# Mutations in a nanobody designed against a RES domain-containing protein

The target is a RES domain-containing protein.

Target sequence: MSTNRCFLLSPHKRLSAASFQQARRHHGRWHRTGQQACYGFEHPALAMLEREVITNGRCLMPLYLHEARLPDTQSAPLDLRQVRAGQEQAVGGRFFDNPPQLLAVSSSSVCAEGTIYLISPKHPDFEQIKWSCLRTVNHISP

Starting nanobody (the binder, numbered sequentially rather than by an antibody scheme): QVQLVETGGGLVQPGGSLRLSCTASGFTLSDYFTTWYRQAPGKQRELVAVILPDFGITNYTDSVRGRFTISRDNTKNMVYLQMNSLKPEDTAVYYCNVPGLGSWGQGTQVTVSS

Backbone model:
Amino acid sequence: MSTNRCFLLSPHKRLSAASFQQARRHHGRWHRTGQQACYGFEHPALAMLEREVITNGRCLMPLYLHEARLPDTQSAPLDLRQVRAGQEQAVGGRFFDNPPQLLAVSSSSVCAEGTIYLISPKHPDFEQIKWSCLRTVNHISP
Amino acid sequence: QVQLVETGGGLVQPGGSLRLSCTASGFTLSDYFTTWYRQAPGKQRELVAVILPDFGITNYTDSVRGRFTISRDNTKNMVYLQMNSLKPEDTAVYYCNVPGLGSWGQGTQVTVSS
């Protein structure tokens, strides 16, 4: 395994596996409304960029930057980079609901050189992720 | 009734090859992830290979990459595992599975021994 950690932003100062049990109210690139999903980013800067794009610059409340330390696995993450446009929700939806392994990866839609992680809360190994809150991240001022 | 049946296992010498087959009934394989798992005696079941539902994009555990090939024949509703350059460490019962559908089958035994 080439990397054992990823990053994400959350309004919550503390994260655990329980934090991801709530079904998503809105669809995303790889999940449908009503699914449990966790997205991680290879670098804090990517997490911040993706949040800025998603919120169109309108997130005014403080967020917390978290590091997820991923458990050792027997295989590299499932590589979804070649999934065709328009198929992401179908493929990702099956992954999140019935994961063949804990981790999948793809390219960020906002920075193609950046790696995003798809992490299924329904995989038994999700409970082994170690969460650390690194710092507060405020809205970026003009 | 959803069912997956594995065939093609056997005894082979190190360096040899085998082709496993997985026959699906009751559903269309190309709509789902299809996986090969294996379980050696006294060990947990481990992922070997995955073929995605879309255009057959594949992934492999590191220990078999370059030696094993998963493939799908949509007209026969079958998935295959071509195993080349077999090693004693590949000895296990091999299972095909669609995560989220049905129970595990009985598997097919692969034994790599001199």
């Amino acid at each position: 395994m080439s990397t054992n950690r990823c990053f994400l932003l959350s309004p919550h100062k503390r994260l655990s596996a329980a934090s991801f049990q709530q079904a998503r109210r809105h669809h995303g690139r790889w999940h449908r409304t009503g699914q449990q999903a966790c997205y991680g980013f290879e670098h804090p800067a990517l997490a911040m960029l993706e949040r800025e794009v998603i919120t169109n610059g309108r997130c005014l409340m403080p967020l917390y930057l978290h590091e997820a330390r991923l458990p050792d696995t027997q295989s590299a993450p499932l590589d979804l980079r070649q999934v065709r446009a328009g198929q992401e929700q179908a493929v990702g939806g099956r992954f999140f609901d019935n994961p063949p392994q804990l981790l999948a990866v793809s390219s960020s839609s906002v920075c193609a050189e950046g790696t995003i992680y798809l992490i299924s809360p329904k995989h038994p190994d999700f409970e082994q992720i170690k969460w650390s809150c690194l710092r507060t991240v405020n809205h970026i001022s003009p | 009734q959803v069912q997956l049946v594995e065939t093609g296992g056997g005894l082979v010498q190190p360096g040899g090859s085998l082709r496993l087959s997985c026959t699906a009934s009751g559903f269309t394989l190309s709509d789902y992830f299809t996986t090969w798992y294996r379980q050696a005696p006294g060990k947990q079941r481990e992922l070997v290979a995955v073929i995605l539902p879309d255009f057959g994009i594949t992934n492999y555990t590191d220990s078999v990459r370059g030696r094993f090939t998963i493939s799908r024949d949509n007209t026969k509703n079958m998935v295959y595992l071509q195993m080349n350059s077999l090693k004693p460490e590949d000895t296990a019962v091999y299972y095909c599975n669609v995560p989220g559908l049905g129970s595990w089958g009985q598997g097919t035994q692969v034994t790599v021994s001199s």

All structures and changes in binding described here are predictions, not measurements.

Round 1. With Y32→W + P99→D, the predicted interaction with the target suffers greatly. In the starting binder, Y32 of CDR1 rests against target R94, and P99 of CDR3 lies against target N98 and P100. The variant cannot be placed reliably on the target, so the effects of the larger ring and the new charge remain unresolved. The starting sequence remains the working design.

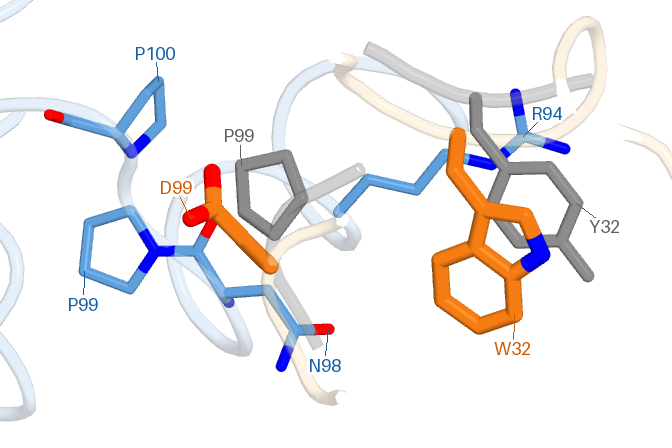
Binder mutations Y32→W + P99→D, with old side chains in gray, new ones in orange, and target R94, N98, P99 and P100 in blue. Dashes in these pictures mark polar contacts in a single prediction; the text counts only contacts that most of the models share.

Round 2. For Y32→P + N59→D, predicted affinity goes down. Binder N59, in CDR2, hydrogen-bonds to the backbone of target P77 and touches target L78. The variant has no dependable bound structure, but either mutation could contribute: aspartate lacks the amide's hydrogen-bond donor, and proline removes the aromatic ring beside target R94. Neither is kept.

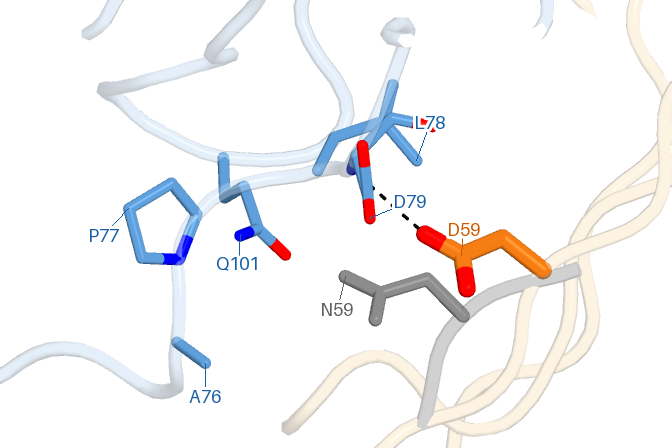
Binder mutation N59→D near target P77, L78 and D79.

Round 3. The N59→Y variant is predicted to be a far worse binder than the working design. Its position on the target is uncertain. A bulky phenol may not fit where the short amide reaches the backbone of target P77, and the binder keeps N59.

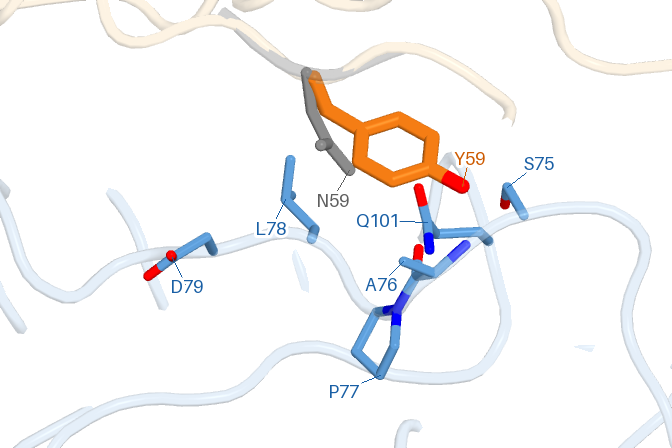
Binder mutation N59→Y, overlaid on the earlier design's pose, near target A76, P77 and L78.

Round 4. The binder with N59→I is expected to bind much less avidly than the working design. Isoleucine is close to asparagine in size, but its side chain cannot hydrogen-bond to target P77. Although no clear binding mode emerges, this result and the last suggest that the polar amide matters at this position. The mutation is dropped.

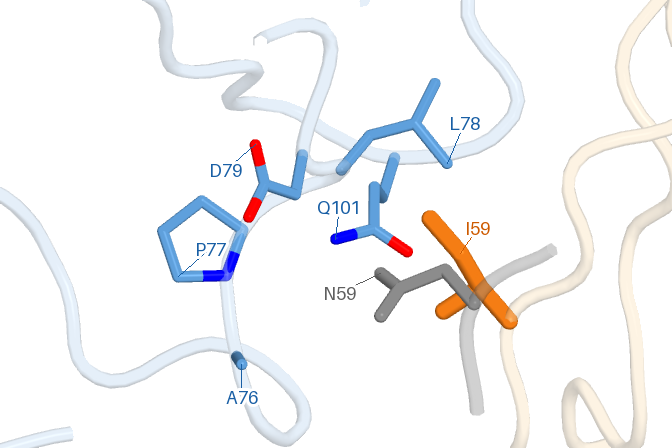
Binder mutation N59→I near target P77, L78 and Q101.

Round 5. Carrying F55→G, the nanobody is modelled as a weaker binder than the working design. Binder F55, in CDR2, leans on target R84. Glycine removes that side chain and may loosen the loop, though the variant's placement is too uncertain to confirm a cause. The working design is unchanged.

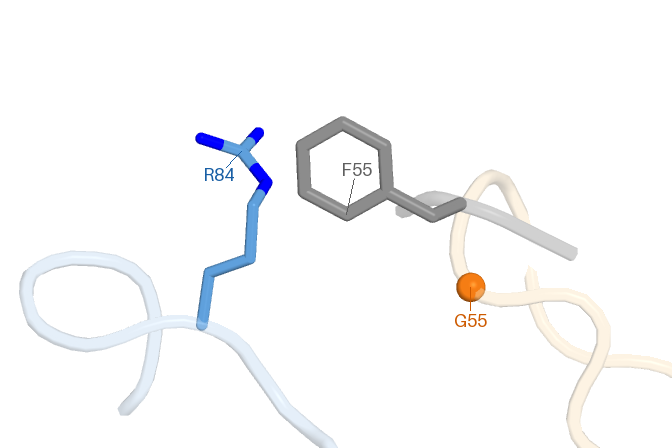
Binder mutation F55→G beside target R84.

Round 6. With F33→D, predicted binding improves over the working design. Binder F33, in CDR1, sits against target L78, R94, F95 and P100, whereas D33 confines itself to target R94 and forms a salt bridge with it. Binder D54 also gains a salt bridge to that arginine, and binder F55 reaches target Q82 and V83. Binder D31 loses its backbone hydrogen bond to target R94, and binder I57 loses its packing against target V83. Charge pairing around the arginine plausibly outweighs these losses. The variant becomes the working design.

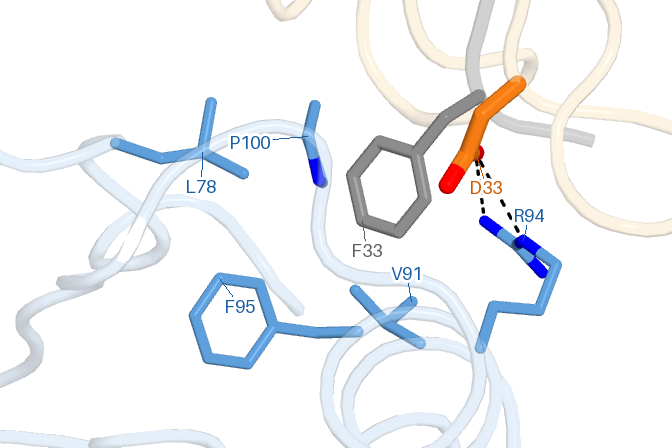
Binder mutation F33→D among target L78, R94, F95 and P100.

Round 7. With T35→M + L52→V, the computed interaction suffers severely. Binder T35, in CDR1, only grazes target P100, while L52, in CDR2, rests on target L78. Methionine might crowd the proline and valine might fall short of the leucine, but there is no trustworthy structure to test either idea. Both mutations are discarded.

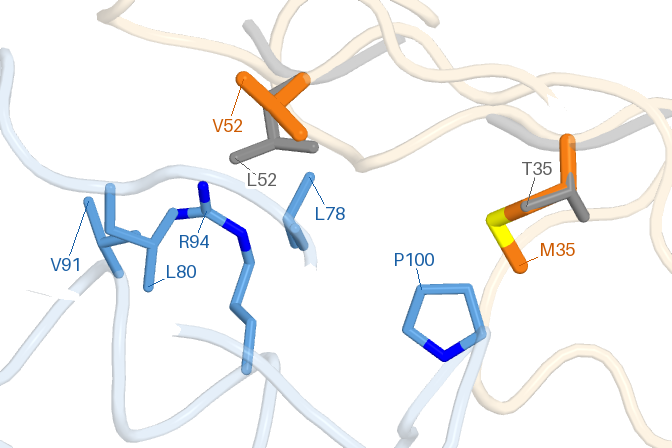
Binder mutations T35→M + L52→V, overlaid on the earlier design's pose, near target L78, L80 and P100.

Round 8. For L52→F, predicted affinity falls sharply. The binder leucine that touches target L78 gives way to a larger, rigid ring, and the variant finds no well-defined position. The ring appears to be poorly accommodated among its present neighbours, so the working design keeps L52.

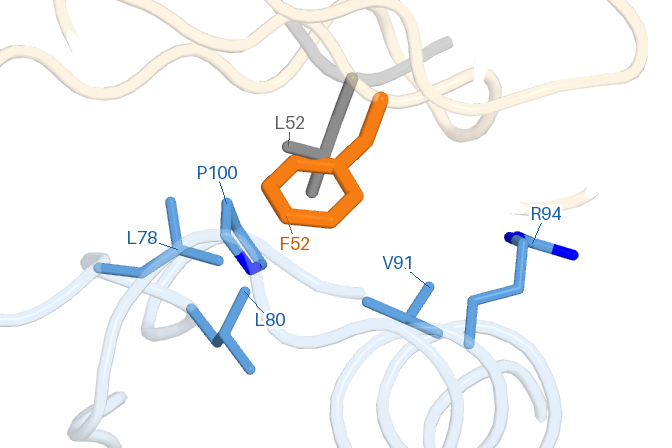
Binder mutation L52→F near target L78, L80, V91 and R94.

Round 9. The D54→Y + P99→M variant is predicted to be a much worse binder than the working design. Binder D54, in CDR2, touches target V91 and pairs with target R94, while binder P99 meets target N98. Tyrosine cannot sustain the salt bridge, which is a plausible cost, but the variant's contacts are uncertain and the methionine may also contribute. Neither mutation is adopted.

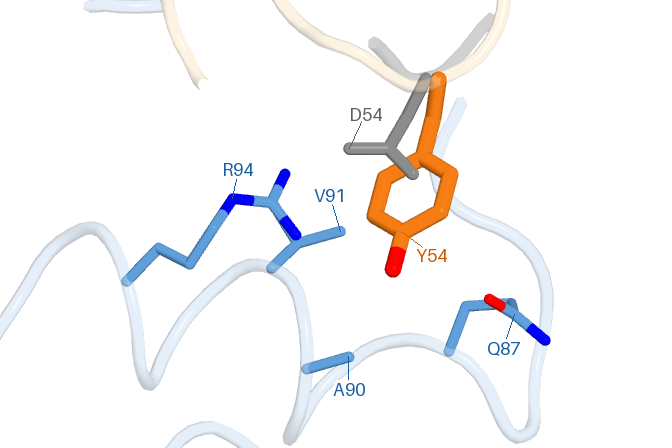
Binder mutation D54→Y, overlaid on the earlier design's pose, near target Q87, V91 and R94.

Round 10. The binder with D33→Y is expected to bind less avidly than the working design. Binder Y33 lies against target R94, F95 and P100 and hydrogen-bonds to the backbone of target V91. These contacts apparently do not repay the loss of the aspartate's salt bridge to target R94, in keeping with round 6. The binder retains D33.

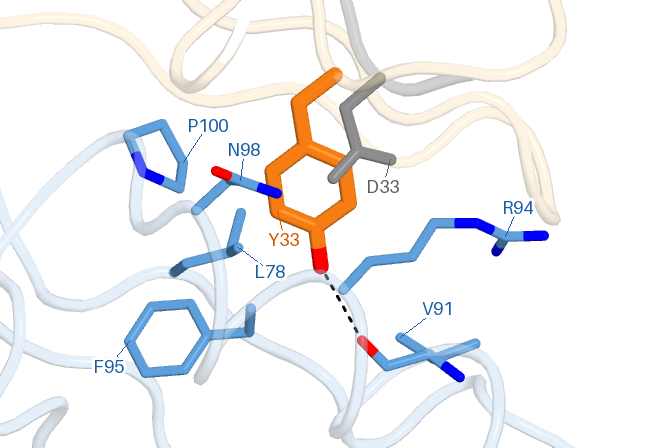
Binder mutation D33→Y among target V91, R94, F95 and P100.

Round 11. Carrying L52→F + I57→V, the nanobody is modelled as a far weaker binder than the working design. Binder L52 contacts target L78, while I57, also in CDR2, only brushes target L78, D79, L80 and V83. As in round 8, no reliable complex emerges, so shortening binder residue 57 does not seem to make room for the ring. Both mutations are set aside.

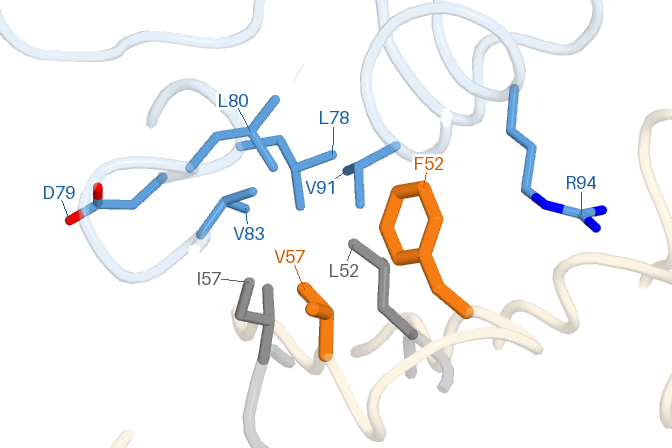
Binder mutations L52→F + I57→V near target L78, L80, V83 and V91.

Round 12. With V50→I + F55→V, predicted binding improves over the working design. Binder residue 50, in CDR2, touches target P100 both before and after. Binder F55 lies along target Q82, V83, R84 and Q87, whereas V55 merely skims target Q82 and R84. The contacts do not explain the gain, and neither mutation can be credited alone. Both enter the working design.

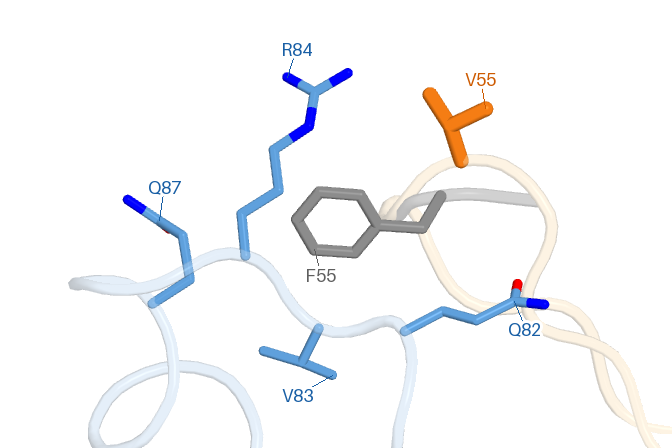
Binder mutation F55→V beside target Q82, V83, R84 and Q87.

Round 13. With D33→S + L52→I, the predicted interaction suffers heavily. Serine removes the charge that pairs with target R94, and isoleucine moves the branch point of the side chain touching target L78. Either could be costly, and the variant cannot be positioned well enough to tell. The working design stands.

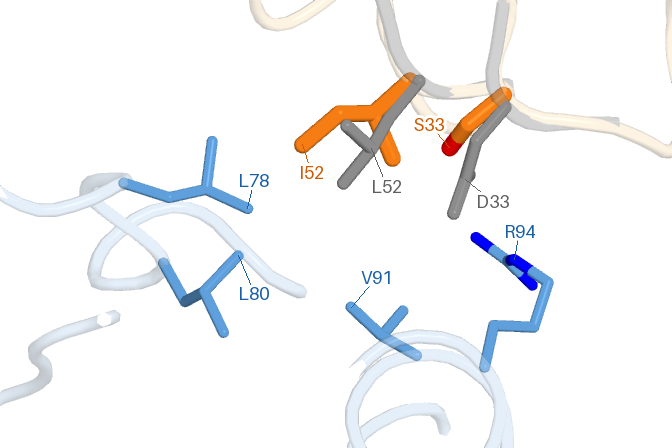
Binder mutations D33→S + L52→I, overlaid on the earlier design's pose, near target L78 and R94.

Round 14. For D54→S + G100→S, computed affinity drops steeply. Binder D54 forms a salt bridge with target R94, and binder G100, in CDR3, makes only glancing contact with target N98. Loss of the acid is a suspect, as in round 9, but replacing glycine could also distort CDR3. The bound arrangement is unclear, and neither mutation is kept.

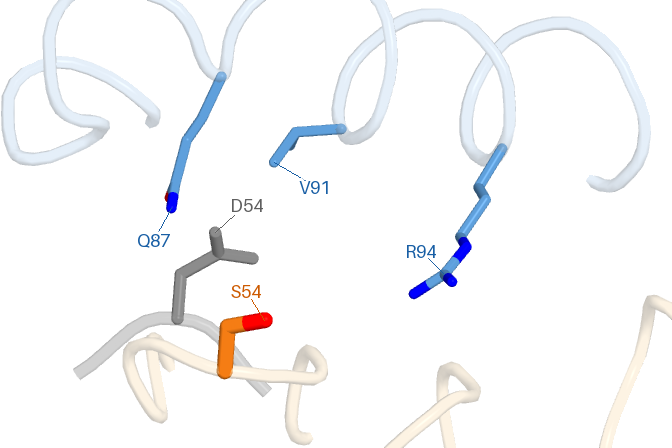
Binder mutation D54→S near target Q87, V91 and R94.

Round 15. The I50→V + P53→V variant is predicted to be a worse binder than the working design. Binder residue 50 still meets target P100. In CDR2, however, P53 presses against target R94 while V53 scarcely reaches it. That loss, or the loss of proline's rigidity, may be responsible, although the shorter residue 50 could share the blame. The pair is not carried forward.

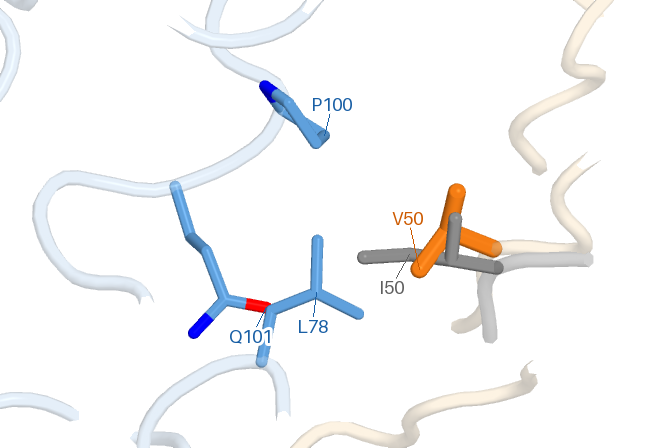
Binder mutation I50→V near target L78, P100 and Q101.

Round 16. The binder with D33→F + L52→F is expected to bind more avidly than the working design. The restored F33 covers target L78, R94, F95 and P100, and binder residue 52 shifts from target L78 to target V91 and R94. Target R94 loses its salt bridges to binder D33 and D54 and its contact with binder P53. In exchange it gains a salt bridge and a backbone hydrogen bond with binder D31, along with packing from binder Y32.

The two rings may cooperate, since F33 is less favorable than aspartate alongside L52 (round 6), and F52 fares badly alongside D33 (rounds 8 and 11). The intervening mutations at binder positions 50 and 55 may also matter. This variant becomes the working design.

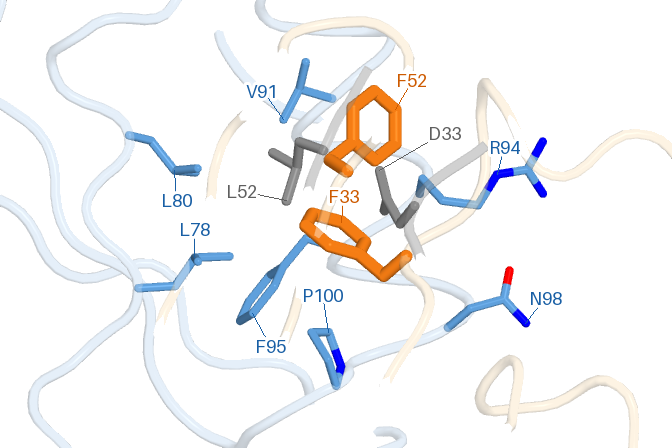
Binder mutations D33→F + L52→F among target L78, V91, R94, F95 and P100.

Round 17. Carrying I50→V + D54→Q, the nanobody is predicted to bind about as well as the working design. Binder residue 50 trades target P100 and Q101 for target L78, and neither D54 nor Q54 holds a steady contact, which suggests that this acid is now dispensable. Binder Y32 gains contact with target N98, and in the binder's framework L47 meets target Q101 and Y37 hydrogen-bonds to the backbone of target P100. Meanwhile, target R94 loses its salt bridge to binder D31 and its packing with binder F52, and binder T35 leaves target P100. The changes appear to balance, and the working design is retained.

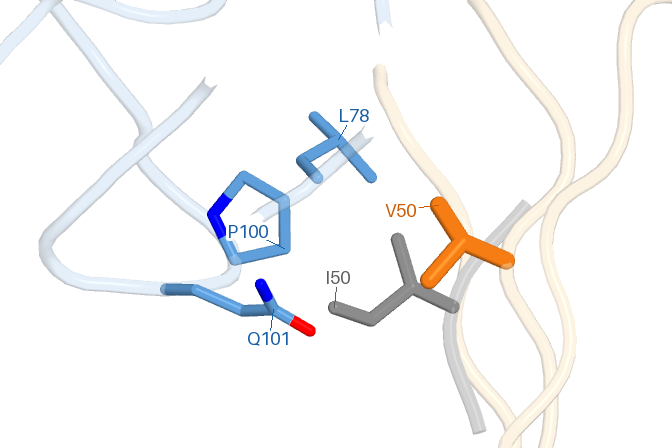
Binder mutation I50→V beside target L78, P100 and Q101.

The best design overall is that of round 16. It differs from the start by V50→I + L52→F + F55→V, is predicted to bind far better, and has a confidently modelled interface.

Final sequence: QVQLVETGGGLVQPGGSLRLSCTASGFTLSDYFTTWYRQAPGKQRELVAIIFPDVGITNYTDSVRGRFTISRDNTKNMVYLQMNSLKPEDTAVYYCNVPGLGSWGQGTQVTVSS

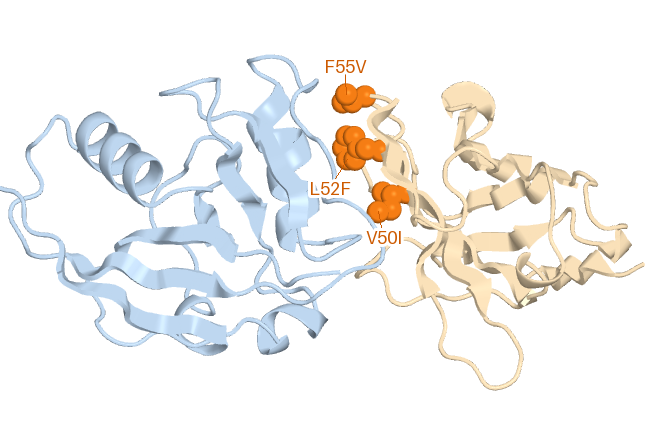
The final complex, with the target in pale blue, the binder in pale orange and the side chains that differ from the start as orange spheres.

The predictions favor a binder that surrounds target R94 with both packing and negative charge while covering the nonpolar surface of target L78, V91, F95 and P100. In the best arrangement, binder F33 and F52 supply aromatic surface, Y32 flanks the arginine and D31 pairs with its charge. With leucine at binder position 52, aspartate is favored at 33 and joins D54 in pairing with the arginine, so positions 33 and 52 are best chosen together.

Around this core, the favored binder places aliphatic I50 against target P100 and Q101, and I57 against target L78, L80 and V83. Valine suffices at binder position 55, at least alongside I50. Binder position 59 favors asparagine, which in the final model touches target L78 and hydrogen-bonds to target Q101 and the backbone of target A76. Binder T61 and D62 hydrogen-bond to the backbone of target Q74, while binder P99 makes a backbone hydrogen bond to target N98 and rests on target P99 and P100.

The predictions disfavor tyrosine or isoleucine at binder position 59, glycine at 55, and F52 combined with D33. They also argue against removing an acid that pairs with target R94 unless another takes over. Replacing binder Y32, T35, P53, P99 or G100 warrants caution, although each is tested only together with another mutation.